Target, a DUF4262 domain-containing protein from Gammaproteobacteria: MSDVMGKVEDDIKKHGWHVLSVFSKDAPSFSYSIGFTETLDHPEIIMSGLDTSLMHSLINDIGQLIRNGQRFTNNQLSEEVIKGYPVKFSKISELNKEEYLRAAVSIYSIEKFDALQCIWPDKEGKFQEESNTAQEVLS

Starting nanobody, numbered sequentially along its chain: EVQLVESGGGLVQPGGSLTLSCAASGFTFSDYNMAWYRQAPGKKRELVAFIFPNGYIRYMDSVKGRFTISRDNAKNSVYLQMNSLRAEDTAVYYCAASEVLSLDFSWGQGTLVTVSS

Structure prediction before any mutation:
């Protein structure tokens, strides 16, 4: 019995998407959406390196922004996700889609959706191009 | 050294209200994220509310509309106003602080909130 996949399907029906969190001992945790492709015609969103409850809340906010008419694309900056702090959206490689968004790949097949990472800046407001101990970068 | 001291916990009836306070010291308060977390018996610690240095706020869904986080940078304090309390809000509530967009939280000792008739 796949209670996780049942929960995912229920959330998509009721709320339009699900947010899945993956915890790790040795690497930053991450969270991603499942359902933006289906219900919003938008790439899925992944975040890494923040508290998973915070990432869950931020991904829900992103979903609501998209539902209300916003679209996010590769290399786009936005201060609307964390108001007053810029985040950057970056396209996920096909390899990292398969490696990280496994439940979305299982439901939609890898060729049927795109994904963007919502990258948060360092405390000086700069965006790192490579992964570090705080945030995995998946481009 | 970062110090966080929570107060205001106690026993309250369902539907009641309670205000938690957290006094902070040992860091530049206006530069830090502040948050309230809670841990119910047998459960993982979970985020309740998060407030960024610029005042931007996030709440968990189950407390939206009932709880309000605020900060007073002049008093180095963060508050959690809890209204319409329910039995499931029973938990130890922890004040937490971190540098902007960091996972390295400093934690207070916790204050117990019990919602029971």
């Amino acid at each position: 019995m796949s209670d996780v996949m049942g929960k995912v399907e229920d959330d998509i029906k009721k709320h339009g998407w699900h947010v899945l969190s993956v915890f790790s001992k040795d690497a930053p945790s991450f969270s991603y959406s499942i359902g933006f492709t289906e219900t919003l015609d938008h790439p899925e969103i992944i975040m890494s390196g923040l508290d998973t409850s915070l990432m869950h809340s931020l991904i829900n906010d992103i979903g609501q922004l998209i539902r209300n008419g916003q679209r996010f694309t590769n290399n786009q900056l936005s201060e609307e996700v964390i108001k007053g702090y810029p985040v950057k959206f970056s396209k996920i490689s096909e390899l990292n889609k398969e490696e990280y968004l496994r439940a979305a790949v299982s439901i939609y097949s890898i060729e049927k959706f795109d994904a963007l990472q919502c990258i948060w800046p360092d405390k000086e407001g700069k965006f790192q191009e490579e992964s570090n101990t705080a945030q995995e970068v998946l481009s | 050294e970062v110090q966080l001291v929570e107060s205001g916990g106690g026993l309250v009836q369902p539907g009641g209200s309670l205000t938690l306070s957290c006094a902070a010291s040992g860091f530049t308060f206006s530069d830090y994220n502040m948050a309230w977390y809670r841990q119910a018996p047998g459960k993982k610690r979970e985020l309740v509310a998060f407030i960024f240095p610029n005042g931007y706020i996030r709440y968990m869904d189950s407390v939206k509309g009932r709880f309000t986080i605020s900060r007073d940078n002049a008093k180095n304090s963060v508050y959690l106003q809890m209204n319409s309390l329910r039995a499931e809000d029973t938990a130890v509530y922890y004040c937490a602080a971190s540098e902007v967009l960091s996972l390295d939280f400093s934690w207070g000792q916790g204050t117990l909130v019990t919602v029971s008739s």

The structures here are predictions, and every binding outcome is inferred from them rather than measured.

## E99M in CDR3

The first variant, E99M, leaves predicted binding about where it was. The binder's Glu99 forms a salt bridge with target Lys123, and methionine rests against that same lysine. The charge pair therefore seems dispensable, at least when packing replaces it. The starting design remains the running best.

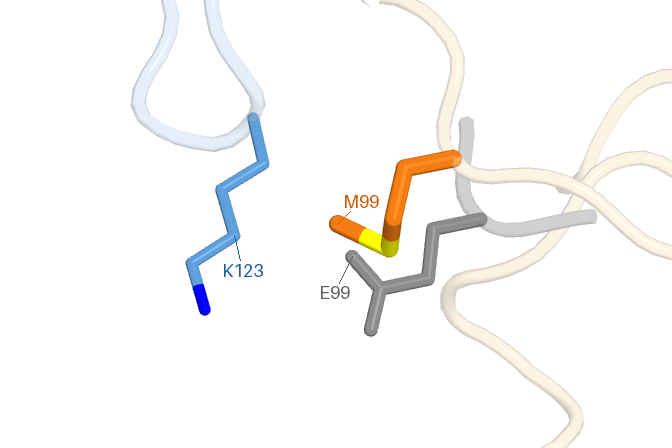
E99M beside target Lys123, with the old side chain in gray, the new one in orange and the target in blue. These views use one predicted model apiece and draw its polar contacts as dashes; some don't hold up in repeat predictions, and the text doesn't count them.

## L101D in CDR3

L101D is predicted to weaken binding. Leu101 lies against a nonpolar patch formed by target Leu50, Trp120 and Pro121, and with aspartate there the nanobody cannot be placed reliably. A likely reason is the cost of stripping water from a carboxylate beside such greasy side chains.

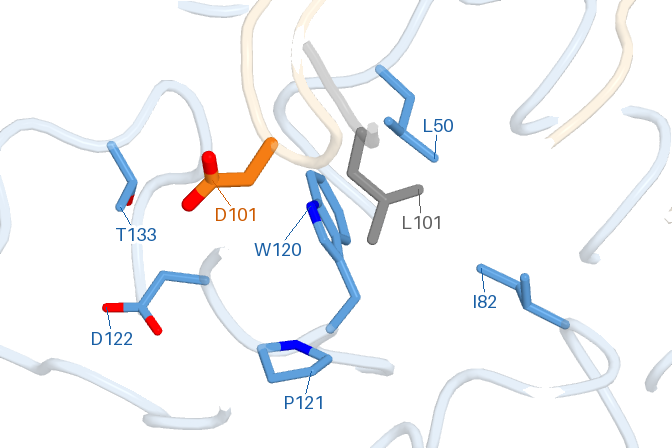
L101D among target Leu50, Ile82, Trp120 and Pro121.

## Y56L in CDR2

With Y56L, the modelled interaction gets weaker. Tyr56 packs against target Ile82 and Lys83 while hydrogen bonding to Asp61 and the Val81 backbone. Leucine offers neither a flat ring nor a polar group, and because the variant's pose is uncertain, either loss could be responsible.

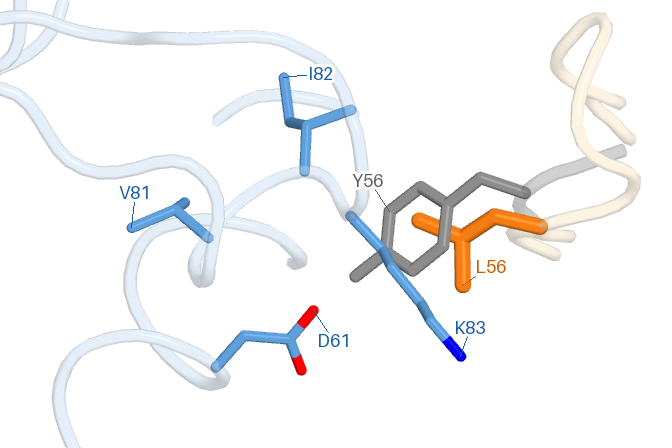
Y56L with target Asp61, Val81, Ile82 and Lys83.

## Y56H in CDR2

For Y56H, the predicted effect is roughly neutral. Histidine still touches target Ile82 but gives up tyrosine's hydrogen bonds and its Lys83 contact, while the binder's Phe52 parts from target Tyr85. Set beside the leucine result, this suggests that a flat, somewhat polar ring matters more than those particular bonds. The running best keeps tyrosine.

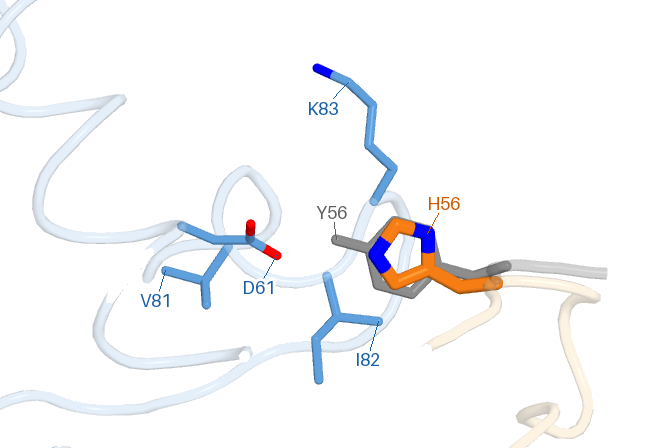
Y56H beside target Asp61, Val81, Ile82 and Lys83.

## L101R in CDR3

L101R has a negative predicted effect. Leucine's packing on target Leu50, Trp120 and Pro121 gives way to a complex with no dependable pose. Since both charges fare poorly here, the trouble is probably a charged side chain in nonpolar surroundings, whatever its sign.

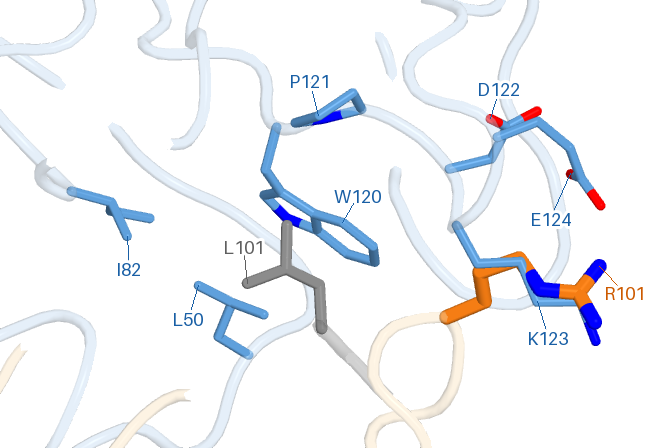
L101R laid onto the earlier design's pose, near target Leu50, Trp120, Pro121 and Asp122.

## F52S in CDR2

The modelled interaction weakens with F52S. The binder's Phe52 spans target Ile82 and Tyr85, presenting a broad hydrophobic face to both. Serine is presumably too small and polar to do the same, although the variant gives no trustworthy geometry in which to check this.

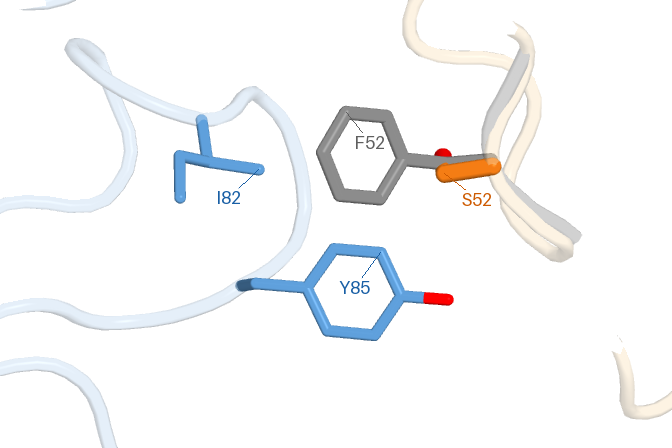
F52S superposed on the earlier design's pose, with target Ile82 and Tyr85.

## F50H in CDR2

F50H makes no appreciable difference to predicted binding. Phenylalanine and histidine both lean on target Leu54, so this contact appears to accept a smaller, more polar ring. The substitution is not carried forward.

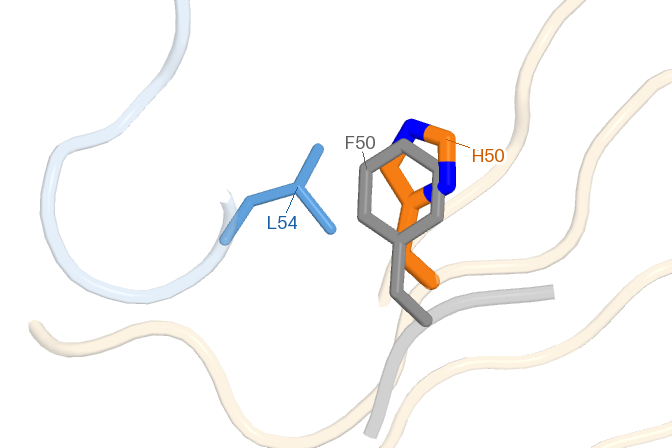
F50H next to target Leu54.

## L103N in CDR3

L103N is predicted to strengthen binding and becomes the running best. Leucine sits against target Gly49 and Leu50, whereas asparagine stays on Gly49 and hydrogen bonds to its backbone. Glycine leaves the main chain of this loop accessible, which suits an amide partner. That bond plausibly outweighs the packing on target Leu50, lost both here and at the binder's Leu101.

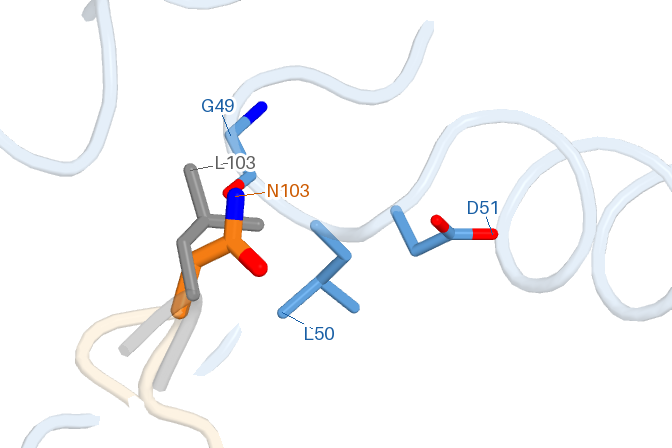
L103N alongside target Gly49, Leu50 and Asp51.

## N54D in CDR2

With N54D, the modelled interaction gets much weaker. Asn54 hydrogen bonds to the backbone of target Lys83 and meets Tyr85 through both packing and a backbone hydrogen bond. The aspartate variant has no reliable pose. Aspartate is nearly the same shape, but its side chain cannot donate a hydrogen bond, and its charge may be unwelcome near backbone carbonyls.

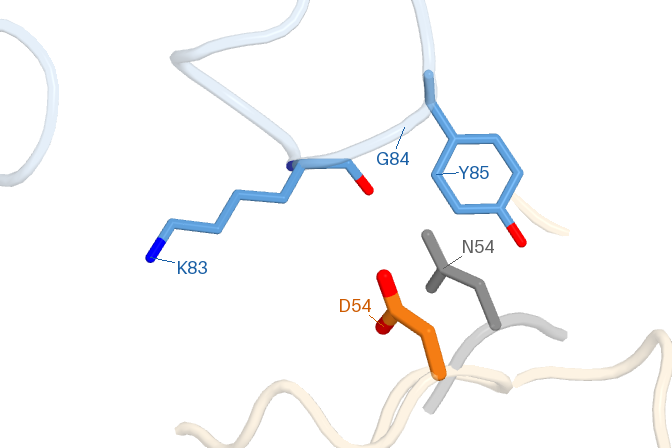
N54D with target Lys83, Gly84 and Tyr85.

## F52V in CDR2

The predicted effect of F52V is strongly negative. The ring that covered target Ile82 and Tyr85 is gone, and no clear binding arrangement emerges. Hydrophobicity alone seems insufficient, perhaps because short, branched valine cannot reach across both residues.

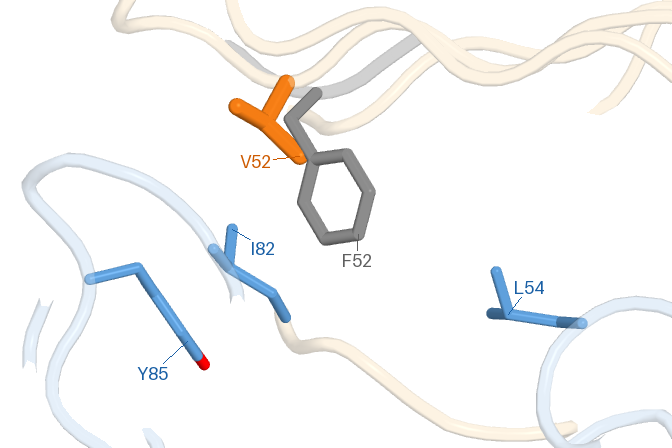
F52V near target Leu54, Ile82 and Tyr85.

## F52S with Asn103 present

F52S, now made on the running best carrying Asn103, is again predicted to weaken binding. Once more the pose is uncertain without phenylalanine against target Ile82 and Tyr85. The change in CDR3 apparently does not relieve the need for that packing.

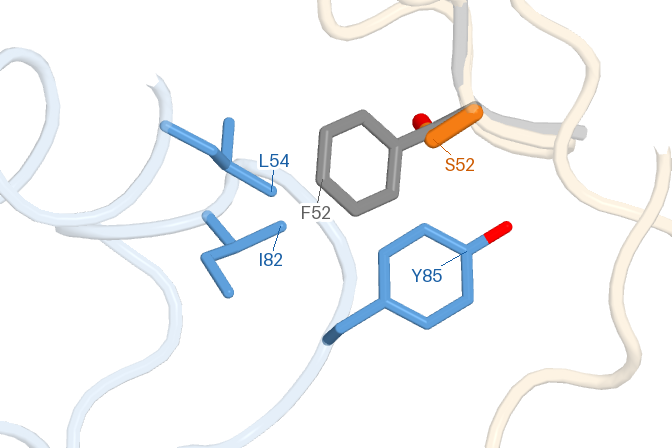
F52S laid onto the earlier design's pose, with target Leu54, Ile82 and Tyr85.

## V100Y in CDR3

With V100Y, the modelled interaction gets stronger, and Tyr100 joins Asn103 in the running best. Valine touches target Tyr85, while tyrosine lies against Asp122 and Lys123 on another target loop. A large ring with a polar tip probably suits this charged surface, since it can cover the side chains' carbon atoms while remaining compatible with water.

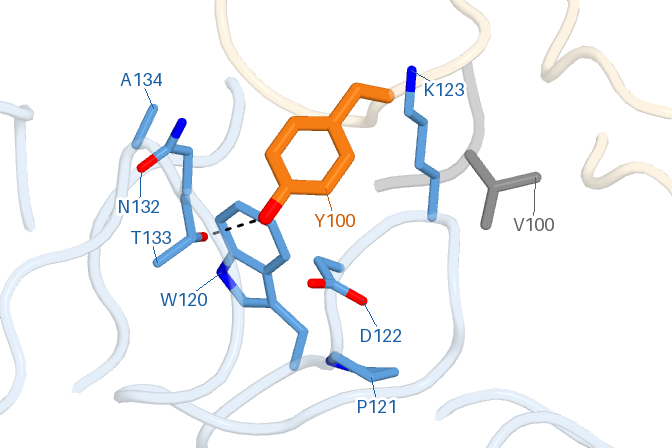
V100Y with the old binder laid onto the new pose, near target Trp120, Pro121, Asp122 and Lys123.

## R58H in CDR2

R58H is predicted to weaken binding. Arg58 runs along a target helix, touching Leu54, hydrogen bonding to Ser57 and forming a salt bridge with Asp61. Histidine retains the Leu54 and Ser57 interactions but not the bridge, which is the likeliest cost. Elsewhere, the binder's Tyr56 loses its bond to the target Val81 backbone, and its Phe105 gains contact with target Asp51. Arginine stays.

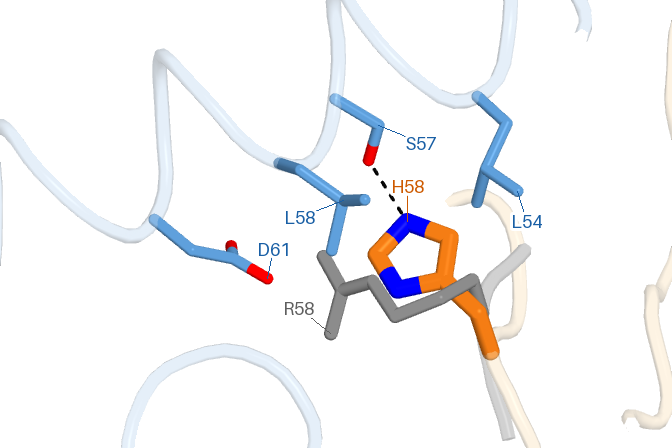
R58H beside target Leu54, Ser57, Leu58 and Asp61.

## L101G in CDR3

L101G has a strongly positive predicted effect and is carried forward. Leucine at this stage rests on target Leu50, whereas glycine makes a backbone-to-backbone hydrogen bond with target Ala134. The binder's Asp31 also gains a salt bridge to target Lys123, and its Tyr100 and Arg58 bond to the backbones of target Pro121 and Ser57, respectively. Its Tyr56 lets go of the target Val81 backbone.

Removing the side chain may let CDR3 bend and settle closer to the target. Aspartate and arginine, tried here in the starting design, brought charge without that freedom.

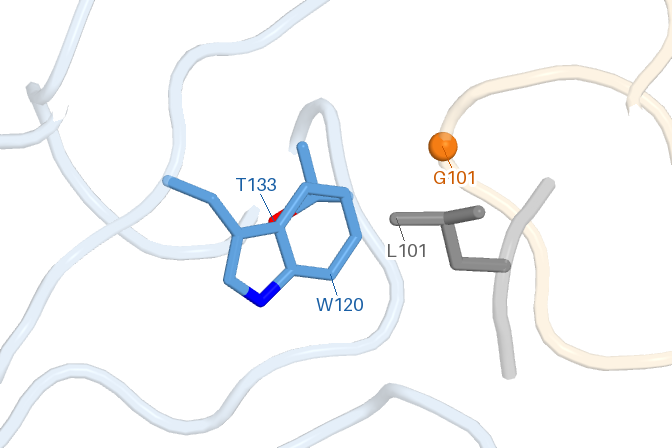
L101G with the old binder laid onto the new pose, beside target Trp120 and Thr133.

## N54G in CDR2

For N54G, the predicted effect is negative. Glycine preserves the backbone hydrogen bond with target Tyr85, but loses the packing on that residue and the bond to Lys83. The binder's Tyr56 regains its bond to target Val81, yet its Asp31 salt bridge and the bond from its Arg58 to the target Ser57 backbone disappear. The asparagine side chain may thus help seat the wider interface.

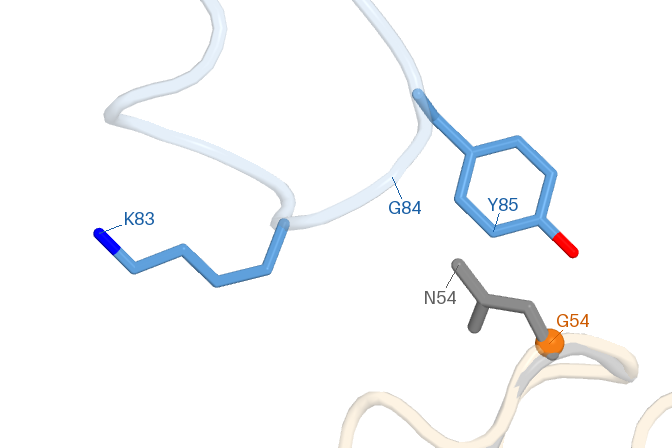
N54G next to target Lys83, Gly84 and Tyr85.

## N54P in CDR2

N54P is predicted to weaken binding greatly. Proline still touches target Tyr85 but makes none of asparagine's hydrogen bonds. The binder's Phe52, Tyr56 and Asn103 lose their packing on target Ile82, Lys83 and Gly49, respectively, and a new bond from its Tyr100 to target Tyr85 does not compensate. Proline's rigidity and missing backbone NH could explain why it costs more than glycine.

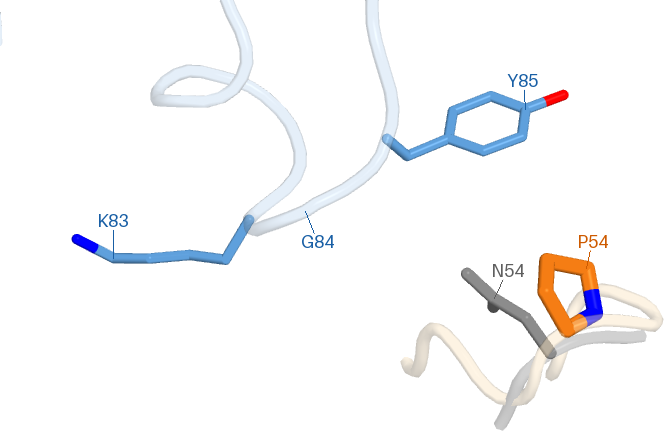
N54P alongside target Lys83, Gly84 and Tyr85.

## F52P in CDR2

The modelled interaction becomes far weaker with F52P. Proline removes the aromatic face that meets target Ile82 and Tyr85, and it may also distort CDR2. The variant's placement is too uncertain to separate these effects.

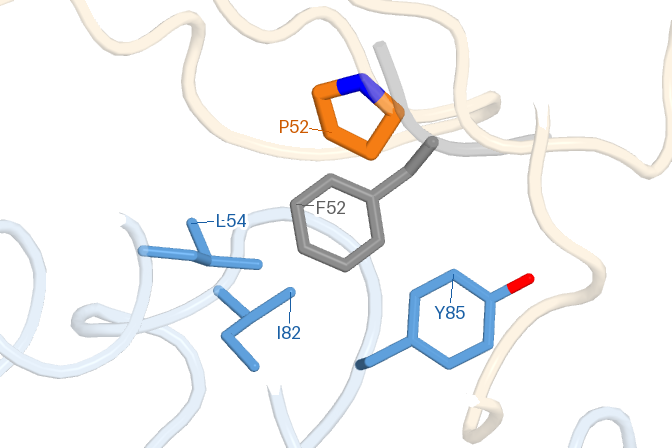
F52P with target Leu54, Ile82 and Tyr85.

## What this target wants

The best design overall is V100Y+L101G+N103 in CDR3, reached by the substitutions V100Y+L101G+L103N. It has a confidently modelled interface and is predicted to bind much more strongly than the start.

Final sequence: EVQLVESGGGLVQPGGSLTLSCAASGFTFSDYNMAWYRQAPGKKRELVAFIFPNGYIRYMDSVKGRFTISRDNAKNSVYLQMNSLRAEDTAVYYCAASEYGSNDFSWGQGTLVTVSS

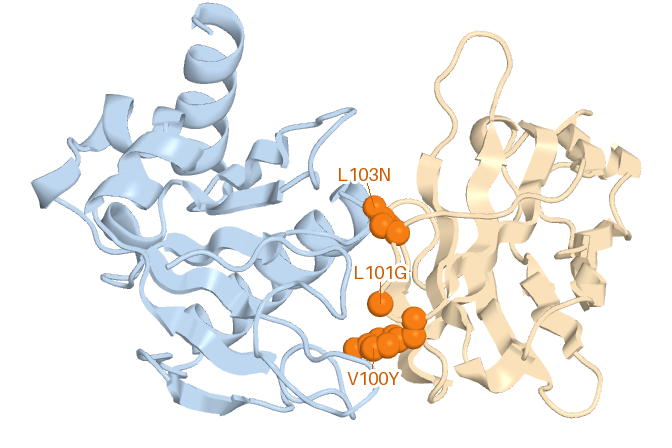
The whole final complex, with the target in pale blue, the binder in pale orange and the side chains that differ from the start as orange spheres.

In CDR2, the predictions favor Phe52 across target Ile82 and Tyr85, the neutral amide of Asn54 against the target Lys83 backbone, and a long, positive Arg58 reaching target Asp61. Binder position 56 appears to want a ring, with histidine tolerated both there and at position 50.

In CDR3, they favor a close fit to the target's loop backbones. That means a large aromatic at 100 along target Trp120 to Lys123, glycine at 101 beside target Ala134, and a small amide at 103, which in the final model packs against target Gly49 and Leu50 and bonds to the Asp51 backbone. Binder position 99 accepts methionine as well as glutamate in the starting design.

The predictions argue against serine, valine or proline at binder position 52, aspartate, glycine or proline at 54, leucine at 56, histidine at 58, and a charge of either sign at 101.